Picture a phenylalanine sitting out on a helix where solvent could reach it, with a tyrosine one turn further along. That greasy, aromatic step is the most distinctive thing about the site we're looking at. It belongs to Mini-ribonuclease 3 from Acholeplasmatales, a small relative of the RNase III family of RNA-cutting enzymes. The binder is a nanobody, a single antibody domain that reaches its target mainly through three loops, CDR1, CDR2 and CDR3.

Here is the target: MKPELLNGANLAFIGDAFYELFIRKYLLDQNITNQNDLHRQCVKYVSAEGHNRIVAELEKTFTEEELVIFKRGRNHKYNISRKNLKKNEYLNSSGFEAVLGYLYLRGNIARAEEIATQAIAVIEAKNE

And here is the nanobody we start from: EVQLVESGGGLVQPGGSLRLSCAASGSIFNVLFMAWYRQAPGKGRELVAGISSSDPLYYADSVKGRFTISRDNAKNTLYLQMNSLRPEDTAVYYCAFFIRDRVLGRLTTYWGQGTLVTVSS

Folding the sequences together gives this model.
Amino acid sequence: MKPELLNGANLAFIGDAFYELFIRKYLLDQNITNQNDLHRQCVKYVSAEGHNRIVAELEKTFTEEELVIFKRGRNHKYNISRKNLKKNEYLNSSGFEAVLGYLYLRGNIARAEEIATQAIAVIEAKNE
Amino acid sequence: EVQLVESGGGLVQPGGSLRLSCAASGSIFNVLFMAWYRQAPGKGRELVAGISSSDPLYYADSVKGRFTISRDNAKNTLYLQMNSLRPEDTAVYYCAFFIRDRVLGRLTTYWGQGTLVTVSS
């Protein structure tokens, strides 16, 4: 399979799973084992709002190749009838997931994990 | 098992410079990301700068061009060179290392105690 030939939705599909698995393991690694706490913490990282915060900080650090994929993920047509979600947040979420999915599928796991770790670092900040 | 100690904070006039250091003790393996955060009075903690093992560097927009993050792997030390300091840079600065262990692949975040930077005339 040639990941550069997949559309943004295909890439986001796998990137969503990669990122969620990475975050869930991270939270368990922090010894968070109460299920209510685990779910509450996870939402901060994996929600569309969380992705939008991540993109706001990390888009400027994407390589040229990653930025092309990010835009592909953002520009794919989706059903946007999700409740209480701004269109831009949904598109940024899809773009972020597409970058991770692309890196994962082409075997650049190290870079995918670096981006996911930087995403954790962004969410660990509390910009209120 | 990993401990981080920040130093280099203090009182400085606007336009001045400070260099923060974060010295790590213990076994350092598979570092994925190292970062400086800051927390100003009455505000939330923000991510200021970061450096990954493979580059690239991250800088918050508010500090880009004024702050430089760097590391010395031989000394296990992370640095933040802060130039052209402004009163709004006043905060407690924290370093953080995101380290994956070799055996279990567990990603652990280690935090320093914080060092105060005050920018005031």
């Amino acid at each position: 399979m040639k990941p550069e030939l997949l559309n943004g939705a295909n890439l986001a599909f796998i990137g969503d799973a990669f990122y969620e698995l990475f975050i869930r393991k991270y939270l368990l690694d922090q010894n968070i084992t109460n299920q209510n706490d685990l779910h509450r913490q996870c939402v901060k990282y994996v929600s569309a709002e969380g992705h939008n915060r991540i993109v706001a900080e990390l888009e400027k650090t994407f390589t040229e190749e990653e930025l092309v994929i990010f835009k592909r993920g953002r520009n794919h047509k989706y059903n946007i009838s999700r409740k209480n979600l701004k269109k831009n947040e949904y598109l940024n979420s899809s773009g972020f997931e597409a970058v991770l999915g692309y890196l994962y599928l082409r075997g650049n796991i190290a870079r995918a994990e670096e981006i996911a770790t930087q995403a954790i670092a962004v969410i660990e900040a509390k910009n209120e | 098992e990993v401990q981080l100690v920040e130093s280099g904070g203090g009182l400085v006039q606007p336009g001045g410079s400070l260099r923060l250091s974060c010295a790590a003790s213990g076994s350092i393996f598979n570092v994925l990301f190292m970062a400086w955060y800051r927390q100003a009075p009455g505000k939330g903690r923000e991510l200021v700068a970061g450096i990954s093992s493979s580059d690239p560097l991250y800088y918050a927009d508010s500090v880009k061009g004024r702050f430089t993050i760097s590391r010395d792997n031989a000394k296990n030390t992370l640095y933040l060179q802060m130039n052209s300091l402004r009163p709004e840079d006043t905060a407690v600065y924290y370093c953080a290392f995101f380290i994956r262990d070799r055996v279990l692949g567990r990603l652990t975040t280690y935090w320093g105690q914080g060092t105060l930077v005050t920018v005031s005339s």

Everything I say about structure or binding is a prediction, drawn from modeled complexes of the two proteins; nothing here is measured. Residues are simply counted along each chain.

The aromatic pair is F22 and Y26 on the target. In the starting model, the binder's CDR3 covers it: L107 packs on both rings, and its backbone hydrogen-bonds to the target's D29 and Q30. Next door, the binder's F98 and F33 lie on a smoother patch around the target's T117, Q118 and A121. Around these sits a charged rim. The binder's R100 pairs with the target's E113, its D61 with K60, and its Y58 reaches E57 and K60. CDR2 serines face the target's E114. So we have a greasy middle and a polar edge, and we can start changing things.

The first variant carries L107P, in the middle of CDR3. The interface with the target after this edit is plausibly much less stable. In the parent sequence, L107 packs on the target's F22 and Y26 while its backbone bonds to D29 and Q30. With P107 the model never settles on a placement it trusts, so there are no new contacts to read. A likely reason is that proline is rigid and lacks the backbone hydrogen other residues can use in such bonds. The parent sequence stays.

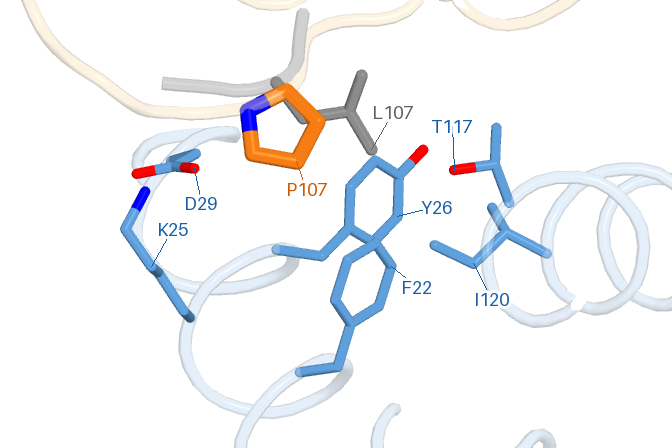
L107P laid onto the earlier pose, with the old side chain in gray, the new one in orange and the target's F22, K25, Y26, D29, T117 and I120 in blue. Each close-up shows one of several predicted models, with close polar atoms joined by dashes; the text counts only contacts that most of the models share.

Next come F33Y in CDR1 and S53A in CDR2, together. Carrying both edits, the binder is predicted to form an interaction with the target far weaker than the parent's. F33 had packed on the target's Q118 and A121; S53 only grazed E114. Again the model gives no placement to rely on. Tyrosine adds a polar hydroxyl to a ring that was resting on a partly greasy surface, which may matter, but the pair can't be separated. The parent sequence is unchanged.

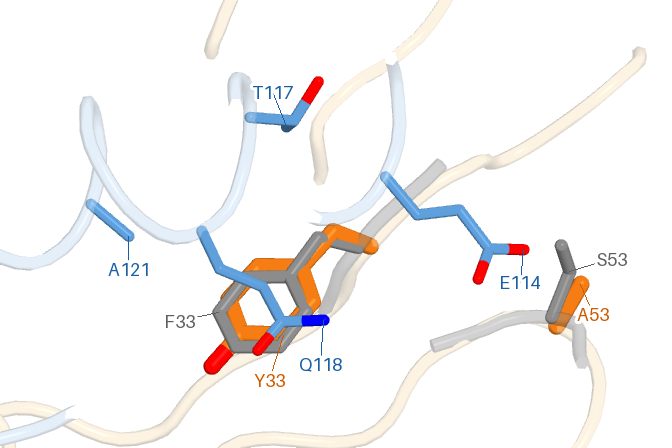
F33Y and S53A laid onto the earlier pose, with the target's E114, T117, Q118 and A121.

Here G105L and T109I are examined, both in CDR3. Binding to the target is predicted to be enhanced by them. Position 105 keeps its backbone hydrogen bond to the target's K25 whichever side chain it carries. At 109, threonine's hydrogen bond to the target's Y26 gives way to isoleucine packing on Y26 and E124. A greasier side chain plausibly suits a spot beside an aromatic ring, though we can't say how the gain divides between the two edits. Both are carried forward, and this is the new parent sequence.

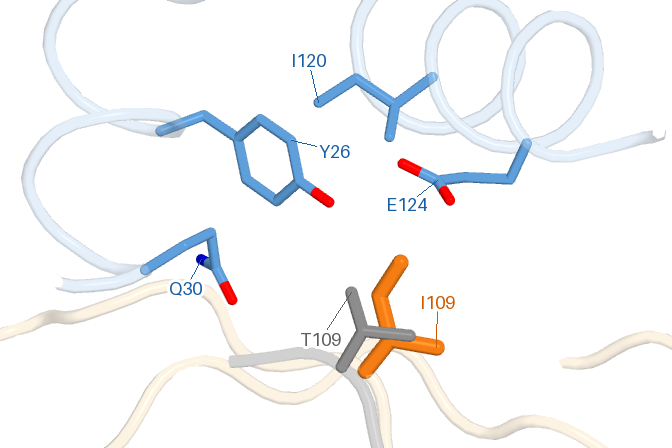
T109I, with the target's Y26, Q30, I120 and E124.

On that parent, we try F98Y in CDR3. The interface after this edit is plausibly much less stable. Curiously, Y98 still packs on the target's T117 and A121, just as F98 did. The losses are elsewhere: the binder's Y37 and R45 give up hydrogen bonds to the target's backbone at A121 and E124, and L47 no longer packs on V122. My inference is that one extra hydroxyl, bulky and polar, is poorly accommodated on this smooth patch and disturbs its neighbors. F98 stays.

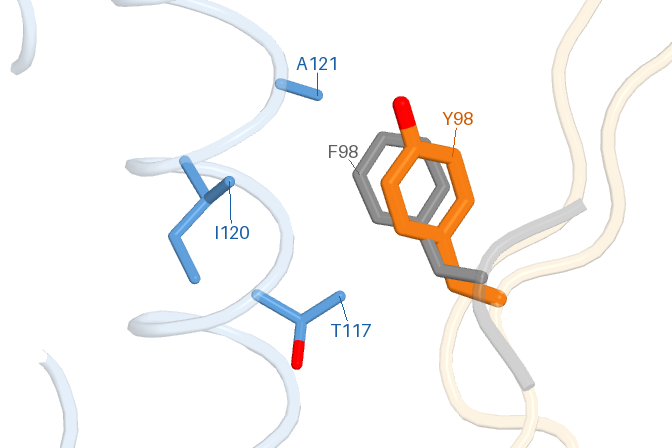
F98Y, with the target's T117, I120 and A121.

Now D55G and Y59F, both in CDR2. Carrying them, the binder forms an interaction with the target that is predicted to be stronger than that of the parent sequence. Yet the contacts hardly move. Position 55 has no steady contact with the target before or after, and position 59 holds the target's K60 through its backbone, which phenylalanine does as well as tyrosine. So the contacts don't explain the gain, and we can't assign it to either edit. Both are kept, and the parent sequence moves on.

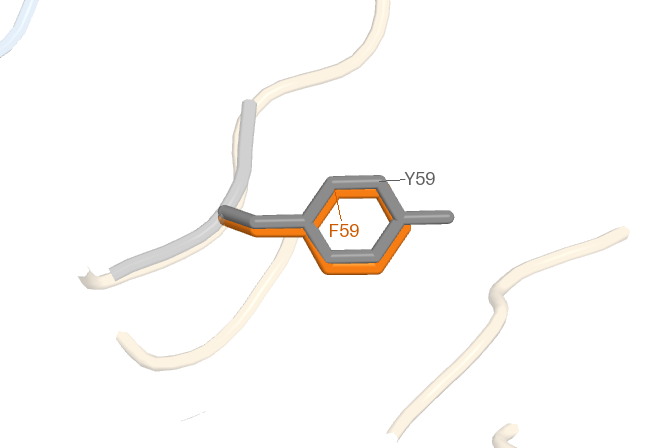
Y59F, where no target residue is close enough to be drawn.

Here S53H in CDR2 and R106K in CDR3 are examined together. Binding to the target is predicted to be strongly diminished by them. In the parent, S53 hydrogen-bonds to the target's E114, and R106 packs on D29, its opposite in charge. H53 turns instead to E124, packing there and bonding to its backbone. K106 leaves D29 and ends up loosely near K60, another positive charge, which is unlikely to help. The binder's R45 also loses its backbone pairing with K126. Which edit does more harm is open; neither is kept.

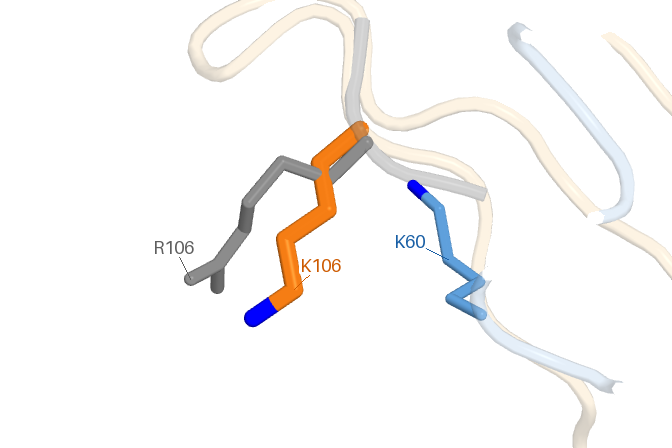
R106K, with the old binder laid onto the new pose and the target's K60 drawn.

R106G and L107P arrive as a pair in CDR3. The interface after these edits is plausibly much less stable. This time the model does place the loop, and P107 packs on the target's F22, Y26, T117 and I120, more residues than leucine touched. What goes missing is the backbone bonding to D29 and Q30, while G106 has no side chain to lay against D29. So greasy contact alone may not be enough here, if the backbone can't hold on too. The parent sequence stays.

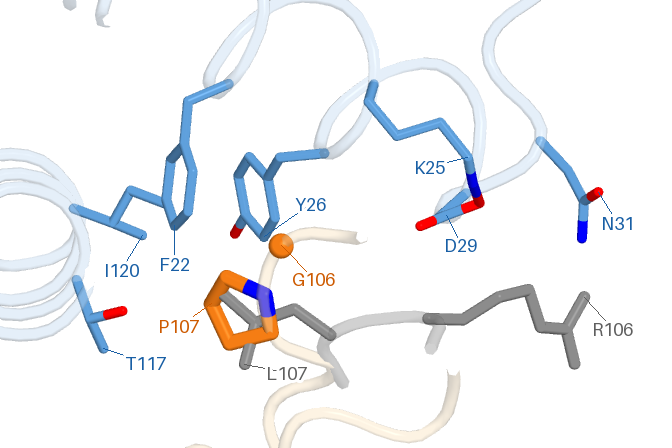
L107P and R106G, with the target's F22, K25, Y26, D29, N31, T117 and I120.

We move to CDR2 with S54I and Y58W. Carrying both, the binder forms an interaction with the target that is predicted to be far weaker than the parent's. S54 had bonded to the target's E114 through both backbone and side chain; I54 only brushes Y26 and E124. Y58 had bonded to E57 and packed on E57, K60 and T61; W58 lands on F22, E113 and T117. The whole binder has shifted. Isoleucine can't replace serine's polar bond, which may contribute, but the two edits can't be told apart. Neither is carried on.

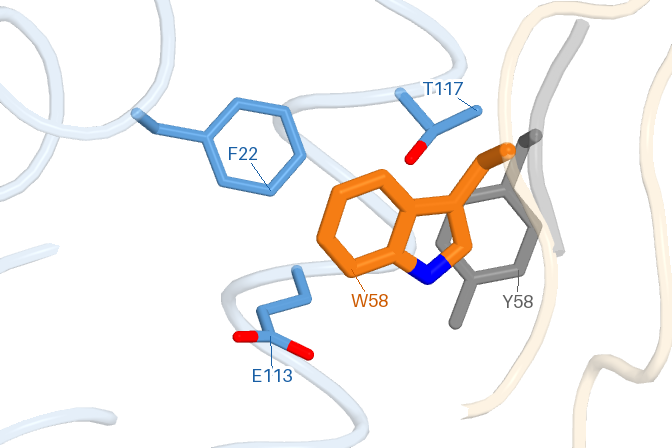
Y58W, with the old binder laid onto the new pose and the target's F22, E113 and T117.

Here a single edit, S52Y in CDR2, is examined. Binding to the target is predicted to be strongly diminished by it. S52 had only light contact with the target's R111, E114 and Q118, whereas Y52 packs firmly on E114 and Q118. In exchange, the neighboring S53 loses its hydrogen bond to E114, and Y58 stops packing on T61. The likely reading is crowding: a large ring where a small residue had left its neighbors room. S52 stays.

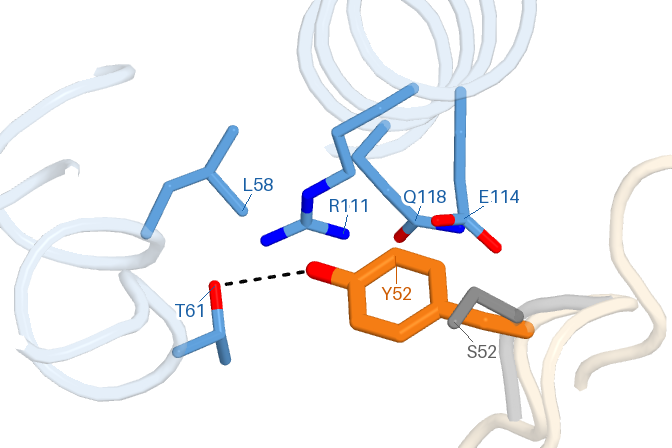
S52Y, with the target's L58, T61, R111, E114 and Q118.

Two arginines now, L32R in CDR1 and P56R in CDR2. The interface after these edits is plausibly about as stable as before. L32 had packed on the target's T117; R32 sits loosely near A110, E113, E114 and T117. R56 forms a salt bridge with E114, but it also lies against R111, which carries the same charge. That attraction and repulsion may roughly offset each other. With no clear gain, the parent sequence keeps L32 and P56.

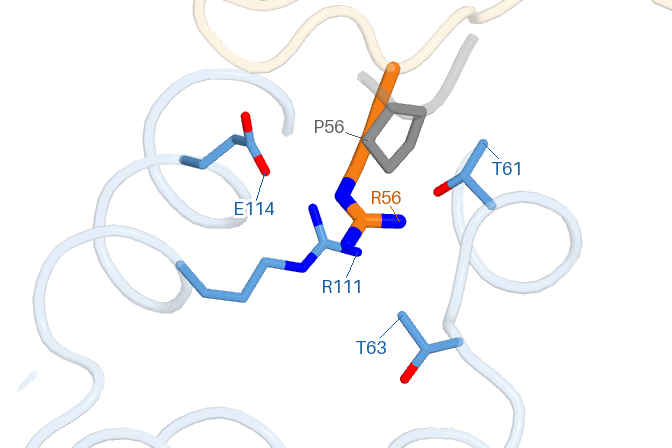
P56R, with the target's T61, T63, R111 and E114.

Next is L57N, still in CDR2. Carrying it, the binder forms an interaction with the target that is predicted to be stronger than that of the parent sequence. Position 57 itself barely reaches the target's T61 with either side chain. Around it, though, S52 now hydrogen-bonds to Q118, the backbone of S54 bonds to R111, and P56 packs on T61, while R45 loses a salt bridge with E124. A polar side chain may simply sit better than leucine at an edge with so little to pack on. N57 joins the parent sequence.

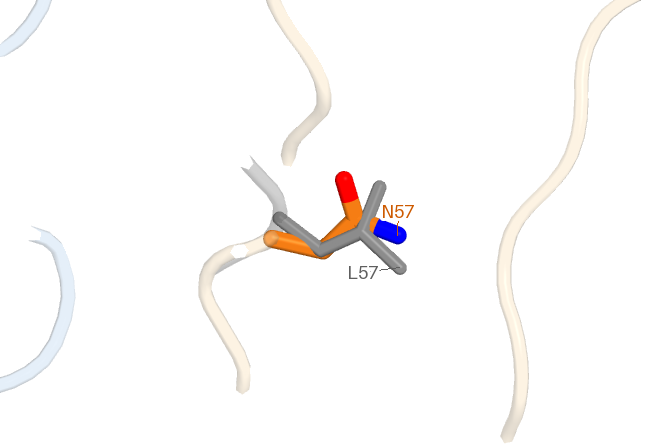
L57N, where no target residue is close enough to be drawn.

Here S54E and Y58S are examined. Binding to the target is predicted to be diminished by them. S54 had a hydrogen bond to the target's E114; E54 packs on R111 instead, but comes near E66, which shares its negative charge. S58 is too small to do what Y58 did, so the bond to E57 and the packing on E57, K60 and T61 go. Some nearby contacts form, including S52 to R111, without making up the difference. The edits came together, so the blame stays shared, and the parent sequence holds.

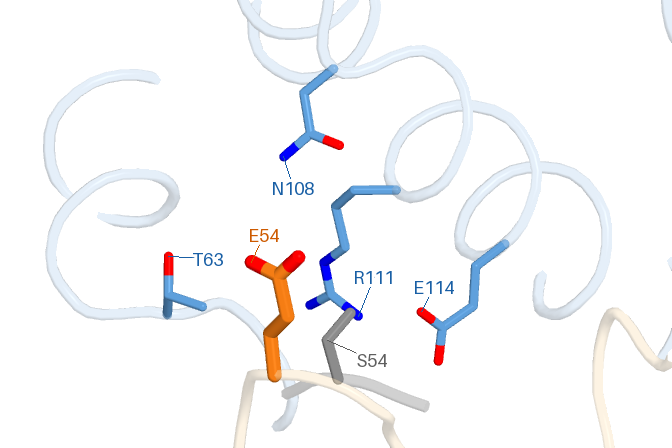
S54E, with the target's T63, N108, R111 and E114.

Back to position 52, with S52H. The interface after this edit is plausibly less stable. On paper that's surprising: H52 keeps the hydrogen bond to the target's Q118 and adds packing on Q118 and E114. Size is the cautious explanation, since a ring is a lot to fit where serine sat, and tyrosine did poorly here too. S52 stays.

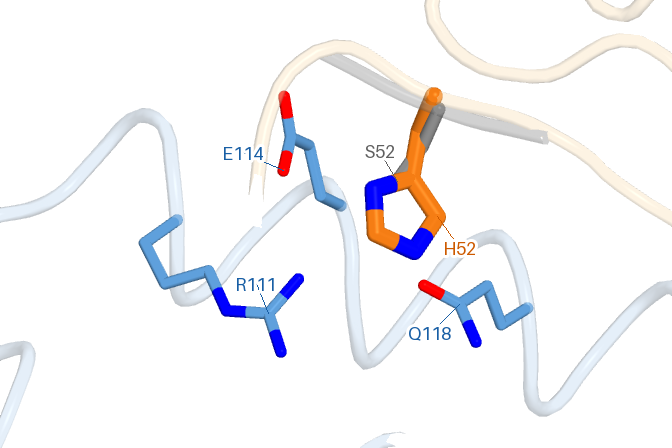
S52H, with the target's R111, E114 and Q118.

L107V takes us back to the aromatic pair. Carrying it, the binder forms an interaction with the target that is predicted to be weaker than that of the parent sequence. V107 keeps its backbone bond to the target's Q30 but loses the one to D29, along with the packing on F22 and Y26. Valine is a shorter side chain, and it plausibly falls short of the two rings. L107 stays.

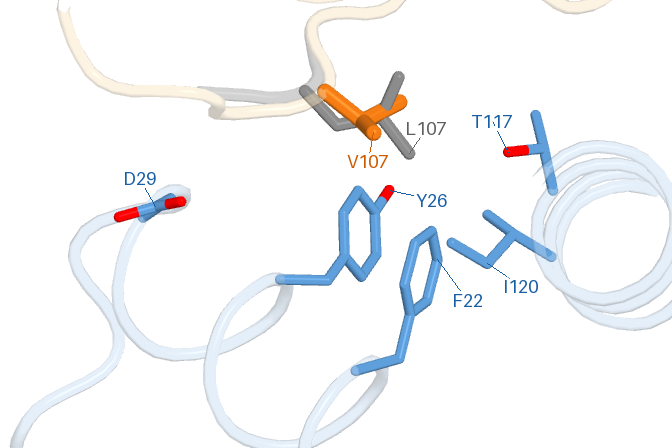
L107V, with the target's F22, Y26, D29, T117 and I120.

Here Y58R in CDR2 and R100A in CDR3 are examined. Binding to the target is predicted to be strongly diminished by them. R58 gains a salt bridge with the target's E57 but stops packing on K60, a like charge. A100 has no steady contact at all, so the salt bridge between R100 and E113 is gone. Bonds from S52, F59 and L107 drop out as well. Losing a charge pair is a sensible suspect, but the edits aren't separated. The parent sequence is unchanged.

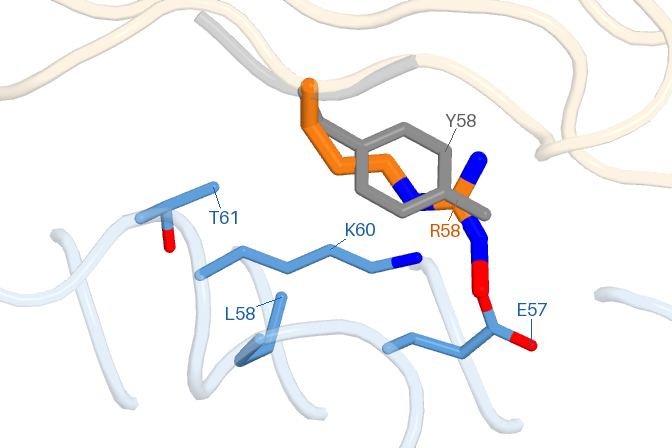
Y58R, with the target's E57, L58, K60 and T61.

Finally, N57S. The interface after this edit is plausibly as stable as before. Serine, like asparagine, only skims the target's T61, while S52 and S53 pick up contacts with E114. Both side chains are small and polar, which may be why they are interchangeable here. N57 is kept.

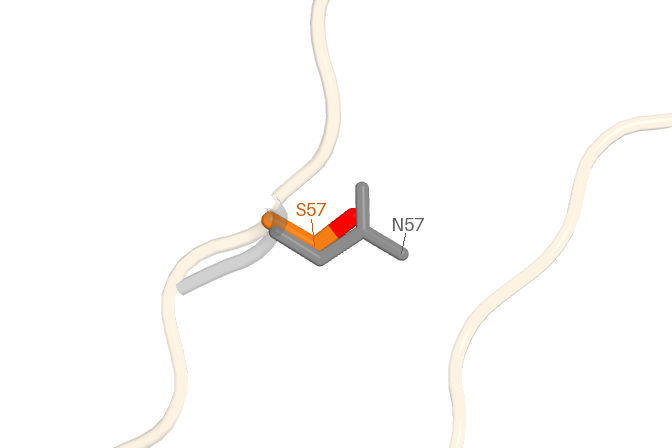
N57S, where no target residue is close enough to be drawn.

So the best design is the parent sequence carrying L57N, on top of G105L, T109I, D55G and Y59F. Its binding is predicted to be far stronger than that of the nanobody we started from.

The final sequence is: EVQLVESGGGLVQPGGSLRLSCAASGSIFNVLFMAWYRQAPGKGRELVAGISSSGPNYFADSVKGRFTISRDNAKNTLYLQMNSLRPEDTAVYYCAFFIRDRVLLRLTIYWGQGTLVTVSS

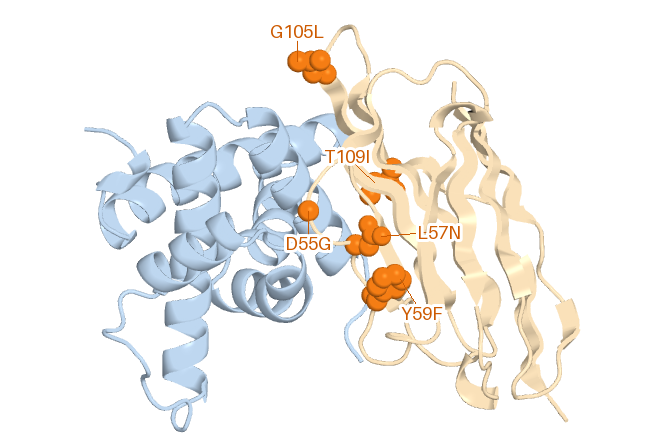
The whole final complex, with the target in pale blue, the binder in pale orange and the side chains that differ from the start as orange spheres.

What does this target want from a binder, as far as the predictions go? Over F22 and Y26, they favor leucine at 107, long enough to pack on both rings and with a backbone free to bond to D29 and Q30. Valine does worse, and proline does much worse both alone and alongside R106G. Over T117 and A121 they favor a plain phenylalanine at 98. Phenylalanine at 33 also looks worth keeping, though its tyrosine version was only seen together with S53A.

Around the rim, keep position 52 small, because both rings tried there did worse. Tyrosine at 58 seems valuable for E57, K60 and T61: tryptophan, serine and arginine all came with losses, but always beside a second edit. The same doubt covers serine at 53 and 54 facing E114, arginine at 100 opposite E113, and arginine at 106 beside D29.

Some positions give you room. At 57, a small polar residue is favored over leucine. The pairs L105 with I109, and G55 with F59, each helped as a pair, so borrow them as pairs. Positions 32 and 56 accept arginine together, without a clear gain.

And the general caution is that more contact isn't automatically better. Several edits here touched more of the target locally and were still predicted to bind less well, often while neighboring contacts fell away. So before you add bulk or charge to this interface, check what the residues next to it are already holding.